# Mutational analysis of a minibinder against a DUF5318 protein

The target is a DUF5318 domain-containing protein from Actinomycetota. The site addressed here is a set of largely hydrophobic strands, bordered by a helix and a glycine-rich loop.

Target sequence: MPYHPGLASEDAEAGFGEVDYRLQRRRLLRDIERGIVNRDEACEIHPELLRVARNAAPHMGGSCPLCNEDELRLVAYVFGPRLGPGGKCVVSDHELQRIGRRQGHFVSYEVEVCTKCRWNYLLRRYPLH

Starting minibinder, 63 residues: RRIKKAKKIAEKIYEKNGGNAEEDFDEALEEFQKEMSELEKVSNSEIVEFIVLLFYYFSKKKK

Predicted structure:
């Protein structure tokens, strides 16, 4: 099997305060394809996450891994000082960059959402600094 | 079933932390994962649900 450890090597740079879920995502999708994990379970979504994905979040490019529609959206939840007691839902890369320039420790959680089939997955957790 | 338990655990953690996720979110998430992972693992979808529940719960609550 032509396993390429370069994928793990590239993820090594993400290990400094960053968690990248791409390998887990790949395994989950494989398990769904094989019937080990129920597809409906992967499409359970909080109504408010779906609402913000549909109404405000930008397309992230690429197709949904379950339904193959070009409907993936990117929603970020950022936590840290000045953002309010529950953090901030950020759907603009510009605002995310603005937050990253402020004094304090900020952590971003990036979630992809398919607005067609409701696939949703936490892609990355990373500090903004 | 786990969703209802997840909501209960999230509410407990929110109250324990005095309603201040800004400084202690990573600690709160670790505590959530520990309480949910009686089976040793918390799924990606459960982490998403915790994040969204805490955000939505905190942003709607008043003192």
């Amino acid at each position: 099997m032509p396993y390429h450890p370069g994928l793990a090597s590239e993820d090594a740079e993400a290990g400094f305060g960053e968690v990248d879920y791409r390998l887990q995502r790949r395994r989950l999708l494989r398990d769904i394809e094989r019937g080990i994990v129920n597809r409906d379970e992967a499409c359970e979504i909080h109504p408010e996450l779906l609402r913000v994905a549909r109404n405000a979040a930008p397309h992230m490019g690429g197709s949904c891994p379950l339904c193959n529609e070009d409907e993936l959206r990117l929603v970020a939840y950022v936590f840290g000082p000045r953002l309010g007691p529950g953090g901030k839902c950020v759907v603009s890369d510009h605002e995310l960059q603005r937050i990253g320039r402020r004094q304090g420790h900020f952590v971003s959680y990036e979630v992809e959402v398919c607005t067609k089939c409701r696939w949703n997955y936490l892609l990355r957790r990373y500090p903004l600094h | 079933r786990r969703i209802k338990k997840a909501k209960k655990i999230a509410e407990k953690i929110y109250e324990k932390n005095g309603g201040n996720a800004e400084e202690d979110f990573d600690e709160a998430l670790e505590e959530f994962q520990k309480e949910m992972s009686e089976l040793e693992k918390v799924s990606n979808s459960e982490i998403v649900e915790f994040i969204v529940l805490l955000f939505y719960y905190f942003s709607k609550k008043k003192k």

The target's strands present Y77, F79, Y109, V111, Y121, L122 and R125. Its helix contributes E48 and L49, with E44 and H46 just before it, and the glycine-rich loop contributes G84 to G87. The starting binder meets this surface mainly with helix 3, supported by helix 2. All structures and outcomes below are computed, with binding judged from a predicted interface and never measured. Each step mutates the reference, meaning the best design so far, and is compared with it.

1. The mutation F to Y at position 58 is predicted to be neutral. Either ring on helix 3 rests against target P85 and G86, and the added hydroxyl finds no evident partner. The starting design remains the reference.

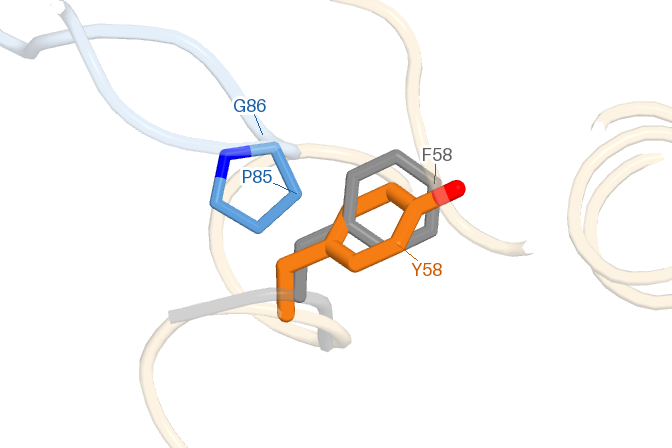
F to Y at position 58 beside target P85 and G86, with the old side chain gray, the new one orange and target residues blue. In every panel, a dashed line is a polar contact in that particular model; the description keeps to bonds found in a majority of the models.

2. With E to W at position 22 and I to H at position 51, the design ranks worse and is dropped. In the reference, loop residue E22 lies against target G80, P81 and G84, hydrogen bonding to the G84 backbone, while I51 on helix 3 meets target Y77, F79 and Y109. The variant cannot be placed reliably. Polar histidine may suit that aromatic patch poorly, but its effect cannot be separated from the tryptophan's.

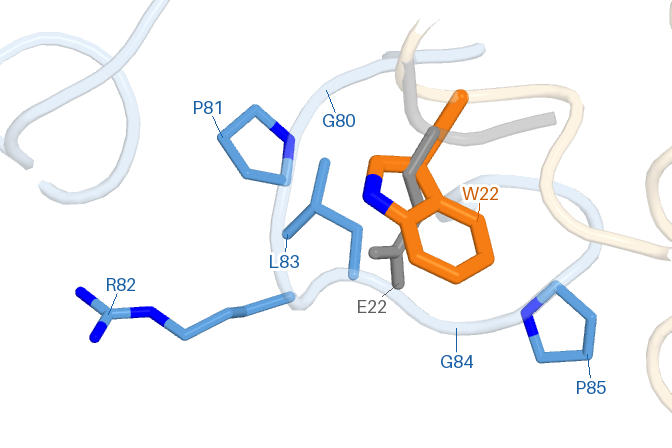
E to W at position 22, with target residues G80 to P85.

3. Combining A to P at position 21, F to N at position 55 and K to A at position 62 raises computed binding. On helix 3, F55 lay against target Y77, G87, K88 and C89; N55 keeps Y77 and hydrogen bonds to the backbone of G86 and G87. Glycine leaves its backbone accessible, which plausibly suits a small amide. Binder loop residue P21 gains target P85, binder Y56 gains target H46, and position 62 stays off the interface. No single mutation can be credited, and all three enter the reference.

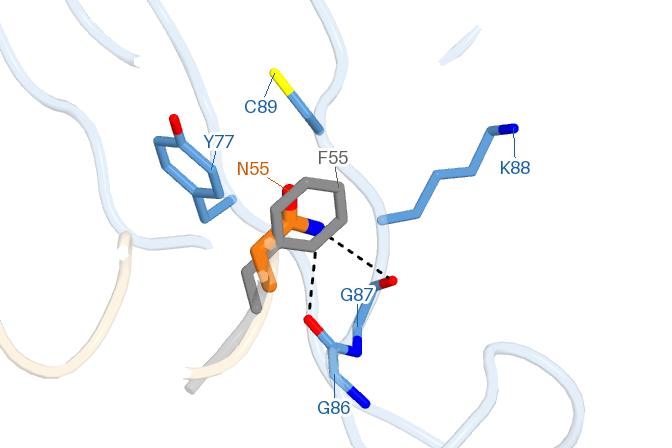
F to N at position 55, with target Y77 and G86 to C89.

4. Y to F at position 14 with Q to M at position 33 leaves the ranking about level, and neither is retained. Position 14, on helix 1, loses a marginal touch on target P85, while position 33, on helix 2, has no lasting contact either way. Binder L54 gains target F79 and N55 loses its bond to target G87, changes that may offset each other.

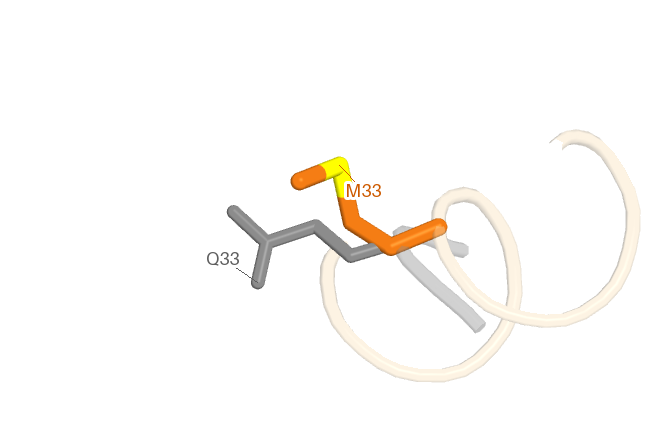
Q to M at position 33, with the old binder laid onto the new pose and no target residue near enough to draw.

5. For N to T at position 55, computed binding is essentially unchanged. Threonine keeps target Y77 and the hydrogen bond to the G86 backbone but lacks the one to G87, which therefore seems dispensable. The reference keeps N55.

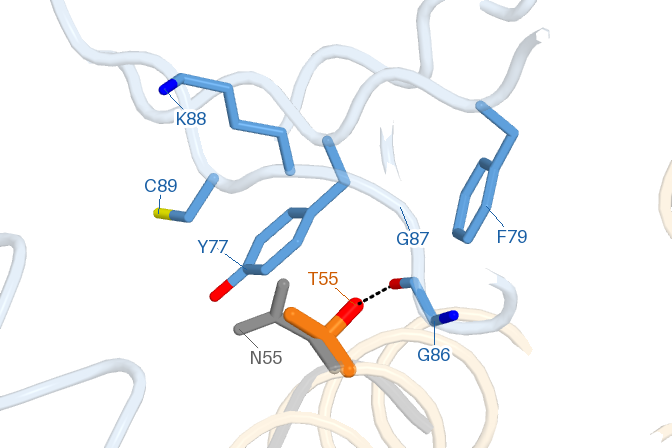
N to T at position 55, with target Y77, F79 and G86 to C89.

6. I to H at position 47, V to L at position 48 and L to F at position 53 together rank far worse and are discarded. On the reference's helix 3, I47 and V48 cover target L122, V48 also meets V111, and L53 meets H46. The prediction finds no dependable arrangement for the variant. Added polarity or bulk may disrupt this close fit, though the responsible mutation is unknown.

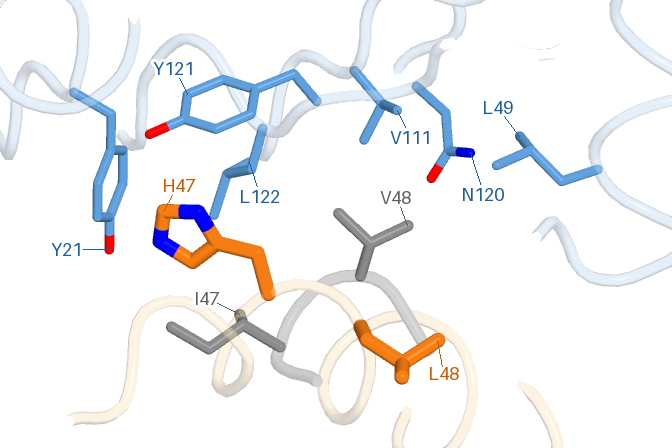
V to L at position 48 and I to H at position 47, laid onto the earlier design's pose near target L49, V111 and L122.

7. Computed binding falls sharply with F to L at position 25, N to Y at position 44 and F to Y at position 58, so the reference stands. There, F25 on helix 2 contacts target F79, F58 contacts P85 and G86, and N44 on helix 3 lies against Y121 and L122, hydrogen bonding to the L122 backbone. The variant's placement is uncertain. Since Y58 alone is neutral in step 1, suspicion falls on the lost ring at 25 or the lost amide at 44.

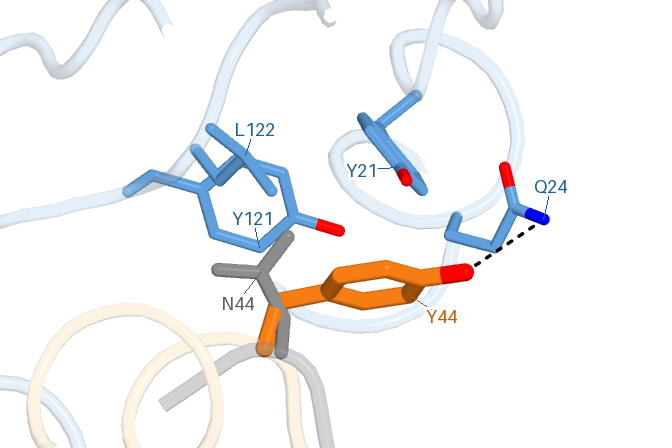
N to Y at position 44, with target Y21, Q24, Y121 and L122.

8. The pair I to K at position 3 and E to V at position 23 comes out ahead in the prediction and is carried forward. Neither old residue engages the target steadily. K3 on helix 1 now forms a salt bridge with target E44, and loop residue V23 rests on target P85 as binder P21 leaves it. Either the charge pairing or the nonpolar contact could explain the gain.

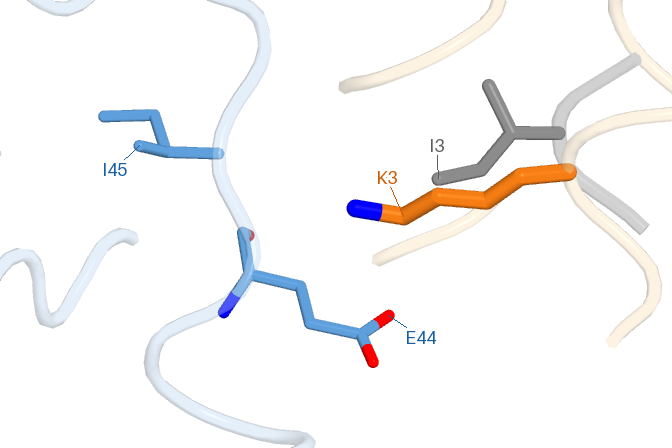
I to K at position 3 near target E44 and I45, with the old binder laid onto the new pose.

9. K to Y at position 61 ranks about the same and is not adopted. Near the end of helix 3, neither side chain holds a contact with the target.

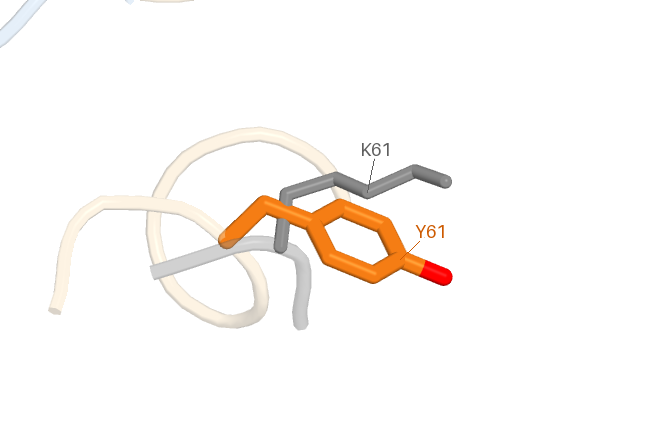
K to Y at position 61, with no target residue close enough to draw.

10. A neutral prediction follows N to Q at position 55. The longer amide touches target Y77 and G86 without the backbone hydrogen bonds, and the bridge from binder K3 to target E44 also disappears. These polar contacts thus appear not to be essential. N55 stays in the reference.

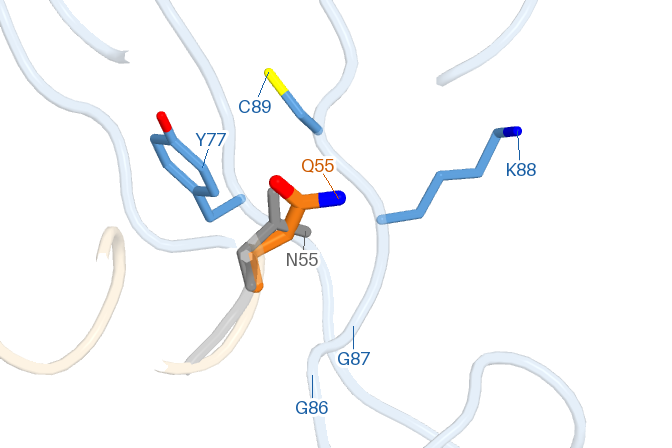
N to Q at position 55, with target Y77 and G86 to C89.

11. Made alone, Y to F at position 14 is predicted to be beneficial and joins the reference. Neither ring contacts the target steadily, but binder L54 gains target F79 and G86, suggesting an indirect adjustment of the helices. The neutral result in step 4 involves both a companion mutation and an earlier reference, and either could account for the difference.

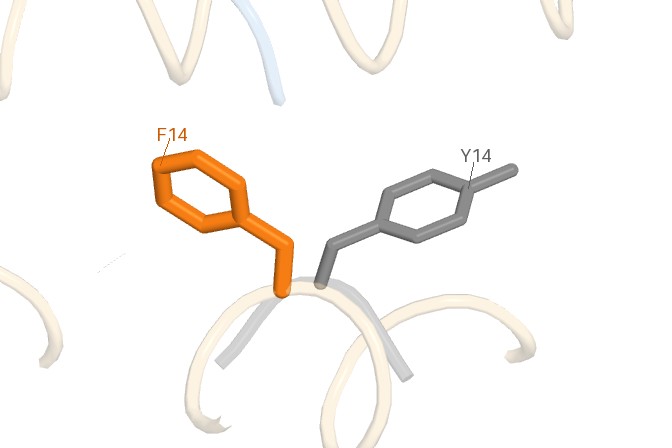
Y to F at position 14, with no target residue within drawing range.

12. D to E at position 26 comes out behind in the prediction, so D26 stays. The longer acid on helix 2 preserves the salt bridge with target R125 and adds a hydrogen bond to Y109. These contacts do not explain the decline.

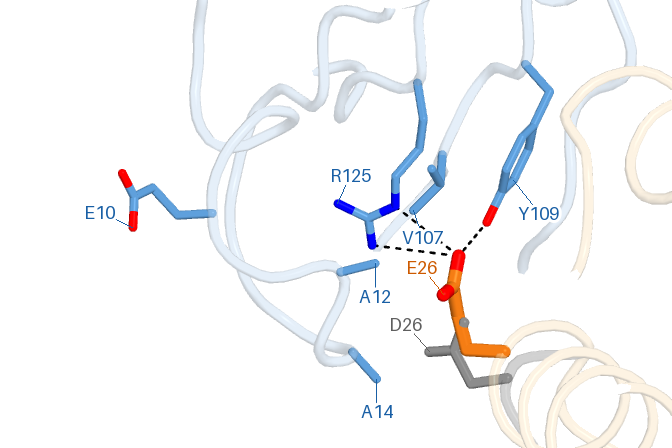
D to E at position 26, with target V107, Y109 and R125.

13. Computed binding goes down with F to M at position 58, which is rejected. Methionine still reaches target P85 and G86, but binder L54 loses target F79. Given that tyrosine is tolerated in step 1, a flat ring probably fits this proline and glycine surface better than a flexible chain.

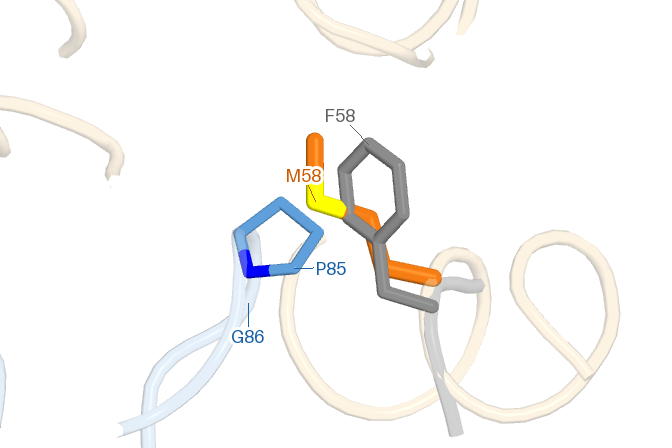
F to M at position 58, beside target P85 and G86.

14. The mutation D to Q at position 26 is predicted to be deleterious and is set aside. The salt bridge with target R125 gives way to a glancing contact. Lost charge may contribute, but charge cannot be all that matters here, since glutamate also ranks worse in step 12.

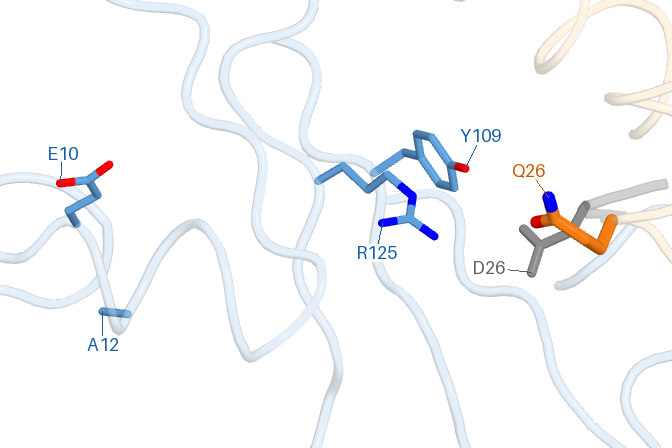
D to Q at position 26, with target E10, A12, Y109 and R125.

15. With A to L at position 28, the design ranks better and becomes the reference. Alanine on helix 2 has no lasting target contact, and leucine only grazes target P85, while binder L54 loses target F79 and G86. The contacts offer little explanation; improved packing within the binder is one possibility.

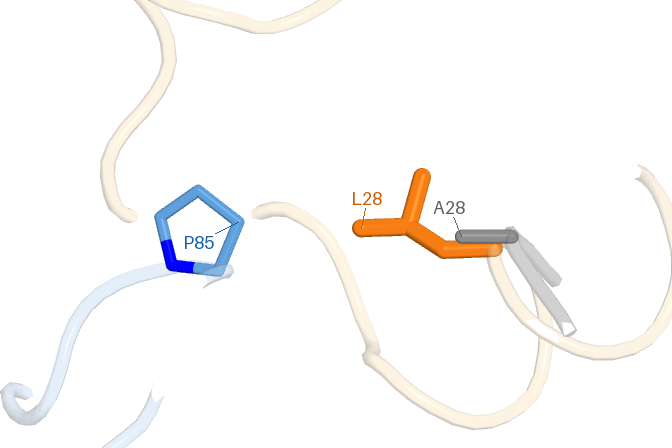
A to L at position 28, beside target P85.

16. R to S at position 1 together with D to E at position 26 raises computed binding, and both are kept. The terminal residue has no steady target contact in either form. E26 retains the bridge to target R125 and adds a hydrogen bond to Y109, just as in step 12, where it ranks worse. The reversal may reflect S1 or the presence of L28, so glutamate alone cannot be credited.

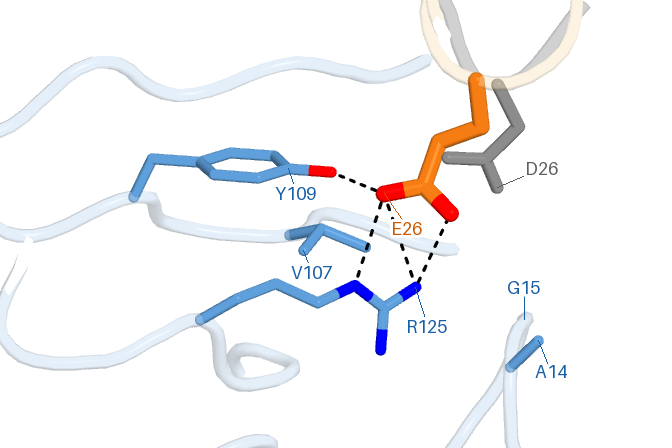
D to E at position 26, with target A14, G15, V107, Y109 and R125.

17. Y to V at position 56 falls far behind in the prediction and is discarded. Tyrosine on helix 3 spans target H46 and E48, whereas valine reaches only E48. Binder N55 also loses its bond to target G87, and new L54 contacts with target P85 and G86 do not compensate. The ring's reach probably matters, and valine's weak helix preference may add to the cost.

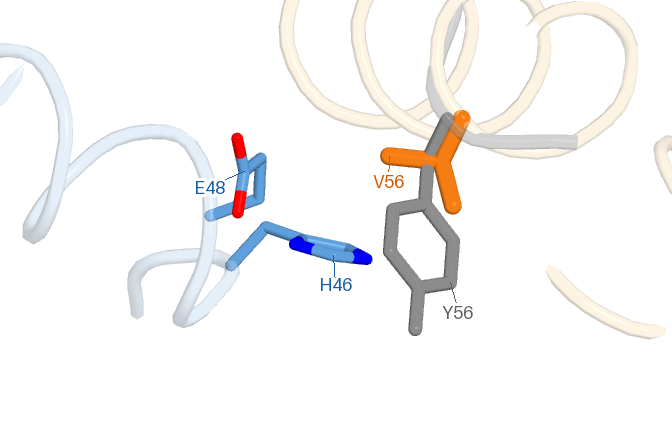
Y to V at position 56, with target H46 and E48.

18. The combination of G to D at position 19, Q to E at position 33 and S to K at position 59 ranks worse, leaving the reference unchanged. None of the old residues holds a target contact, nor do D19 in the loop and E33 on helix 2. K59 on helix 3 brushes target E48, and binder V23 gains contact with target P85. Nothing here accounts for the loss, although replacing a loop glycine could strain the binder.

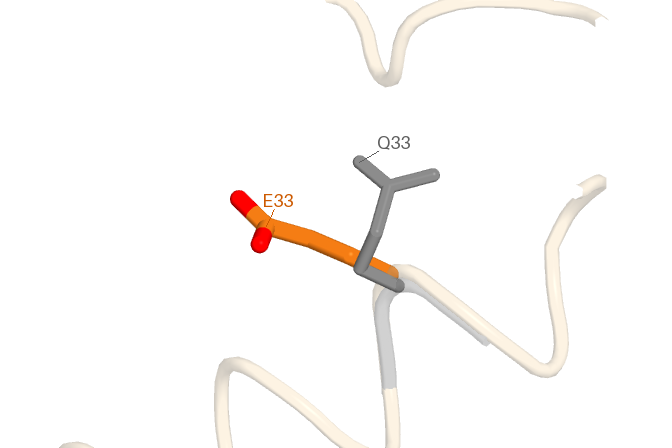
Q to E at position 33, with no target residue near enough to show.

The best design overall is the one from step 16, which ranks far better than the start and has a confidently predicted interface. It carries the new residues S1, K3, F14, P21, V23, E26, L28, N55 and A62.

Final sequence: SRKKKAKKIAEKIFEKNGGNPEVDFEELLEEFQKEMSELEKVSNSEIVEFIVLLNYYFSKKAK

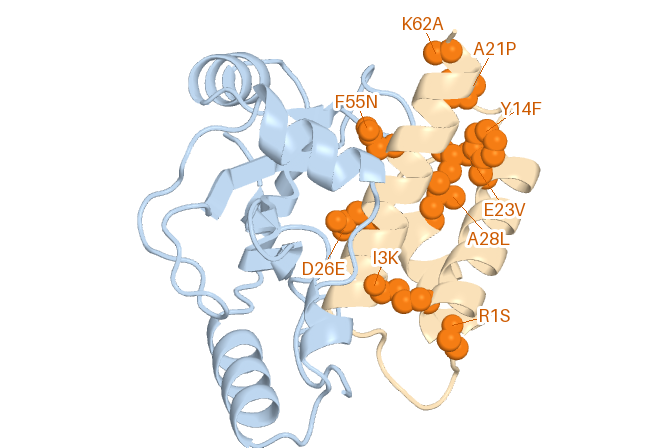
The final complex, with the target pale blue, the binder pale orange and side chains that differ from the start as orange spheres.

The predictions favor a binder that lays a hydrophobic helical face across the target's strands. Binder I47 and V48 cover target L122, I51 and F25 meet F79 and Y109, and V52 and L53 extend the surface to H46. Alongside them, the small amide of N44 bonds to the target's L122 backbone. Variants that put histidine into this face or resize its residues rank worse, although each carries several mutations.

Around this core, the predictions favor aromatic rings at binder position 56, against target H46 and E48, and at 58, against P85 and G86. Position 55 accepts the polar residues N, T or Q beside the glycine-rich loop. An acid at 26 pairs with target R125, with the preferred length unresolved, and lysine at 3 offers an apparently optional bridge to target E44. The single mutations to avoid are valine at 56 above all, then methionine at 58 and glutamine at 26. Nonpolar F14 and L28 each improve computed binding with little or no target contact, so the residues supporting the interface also deserve attention.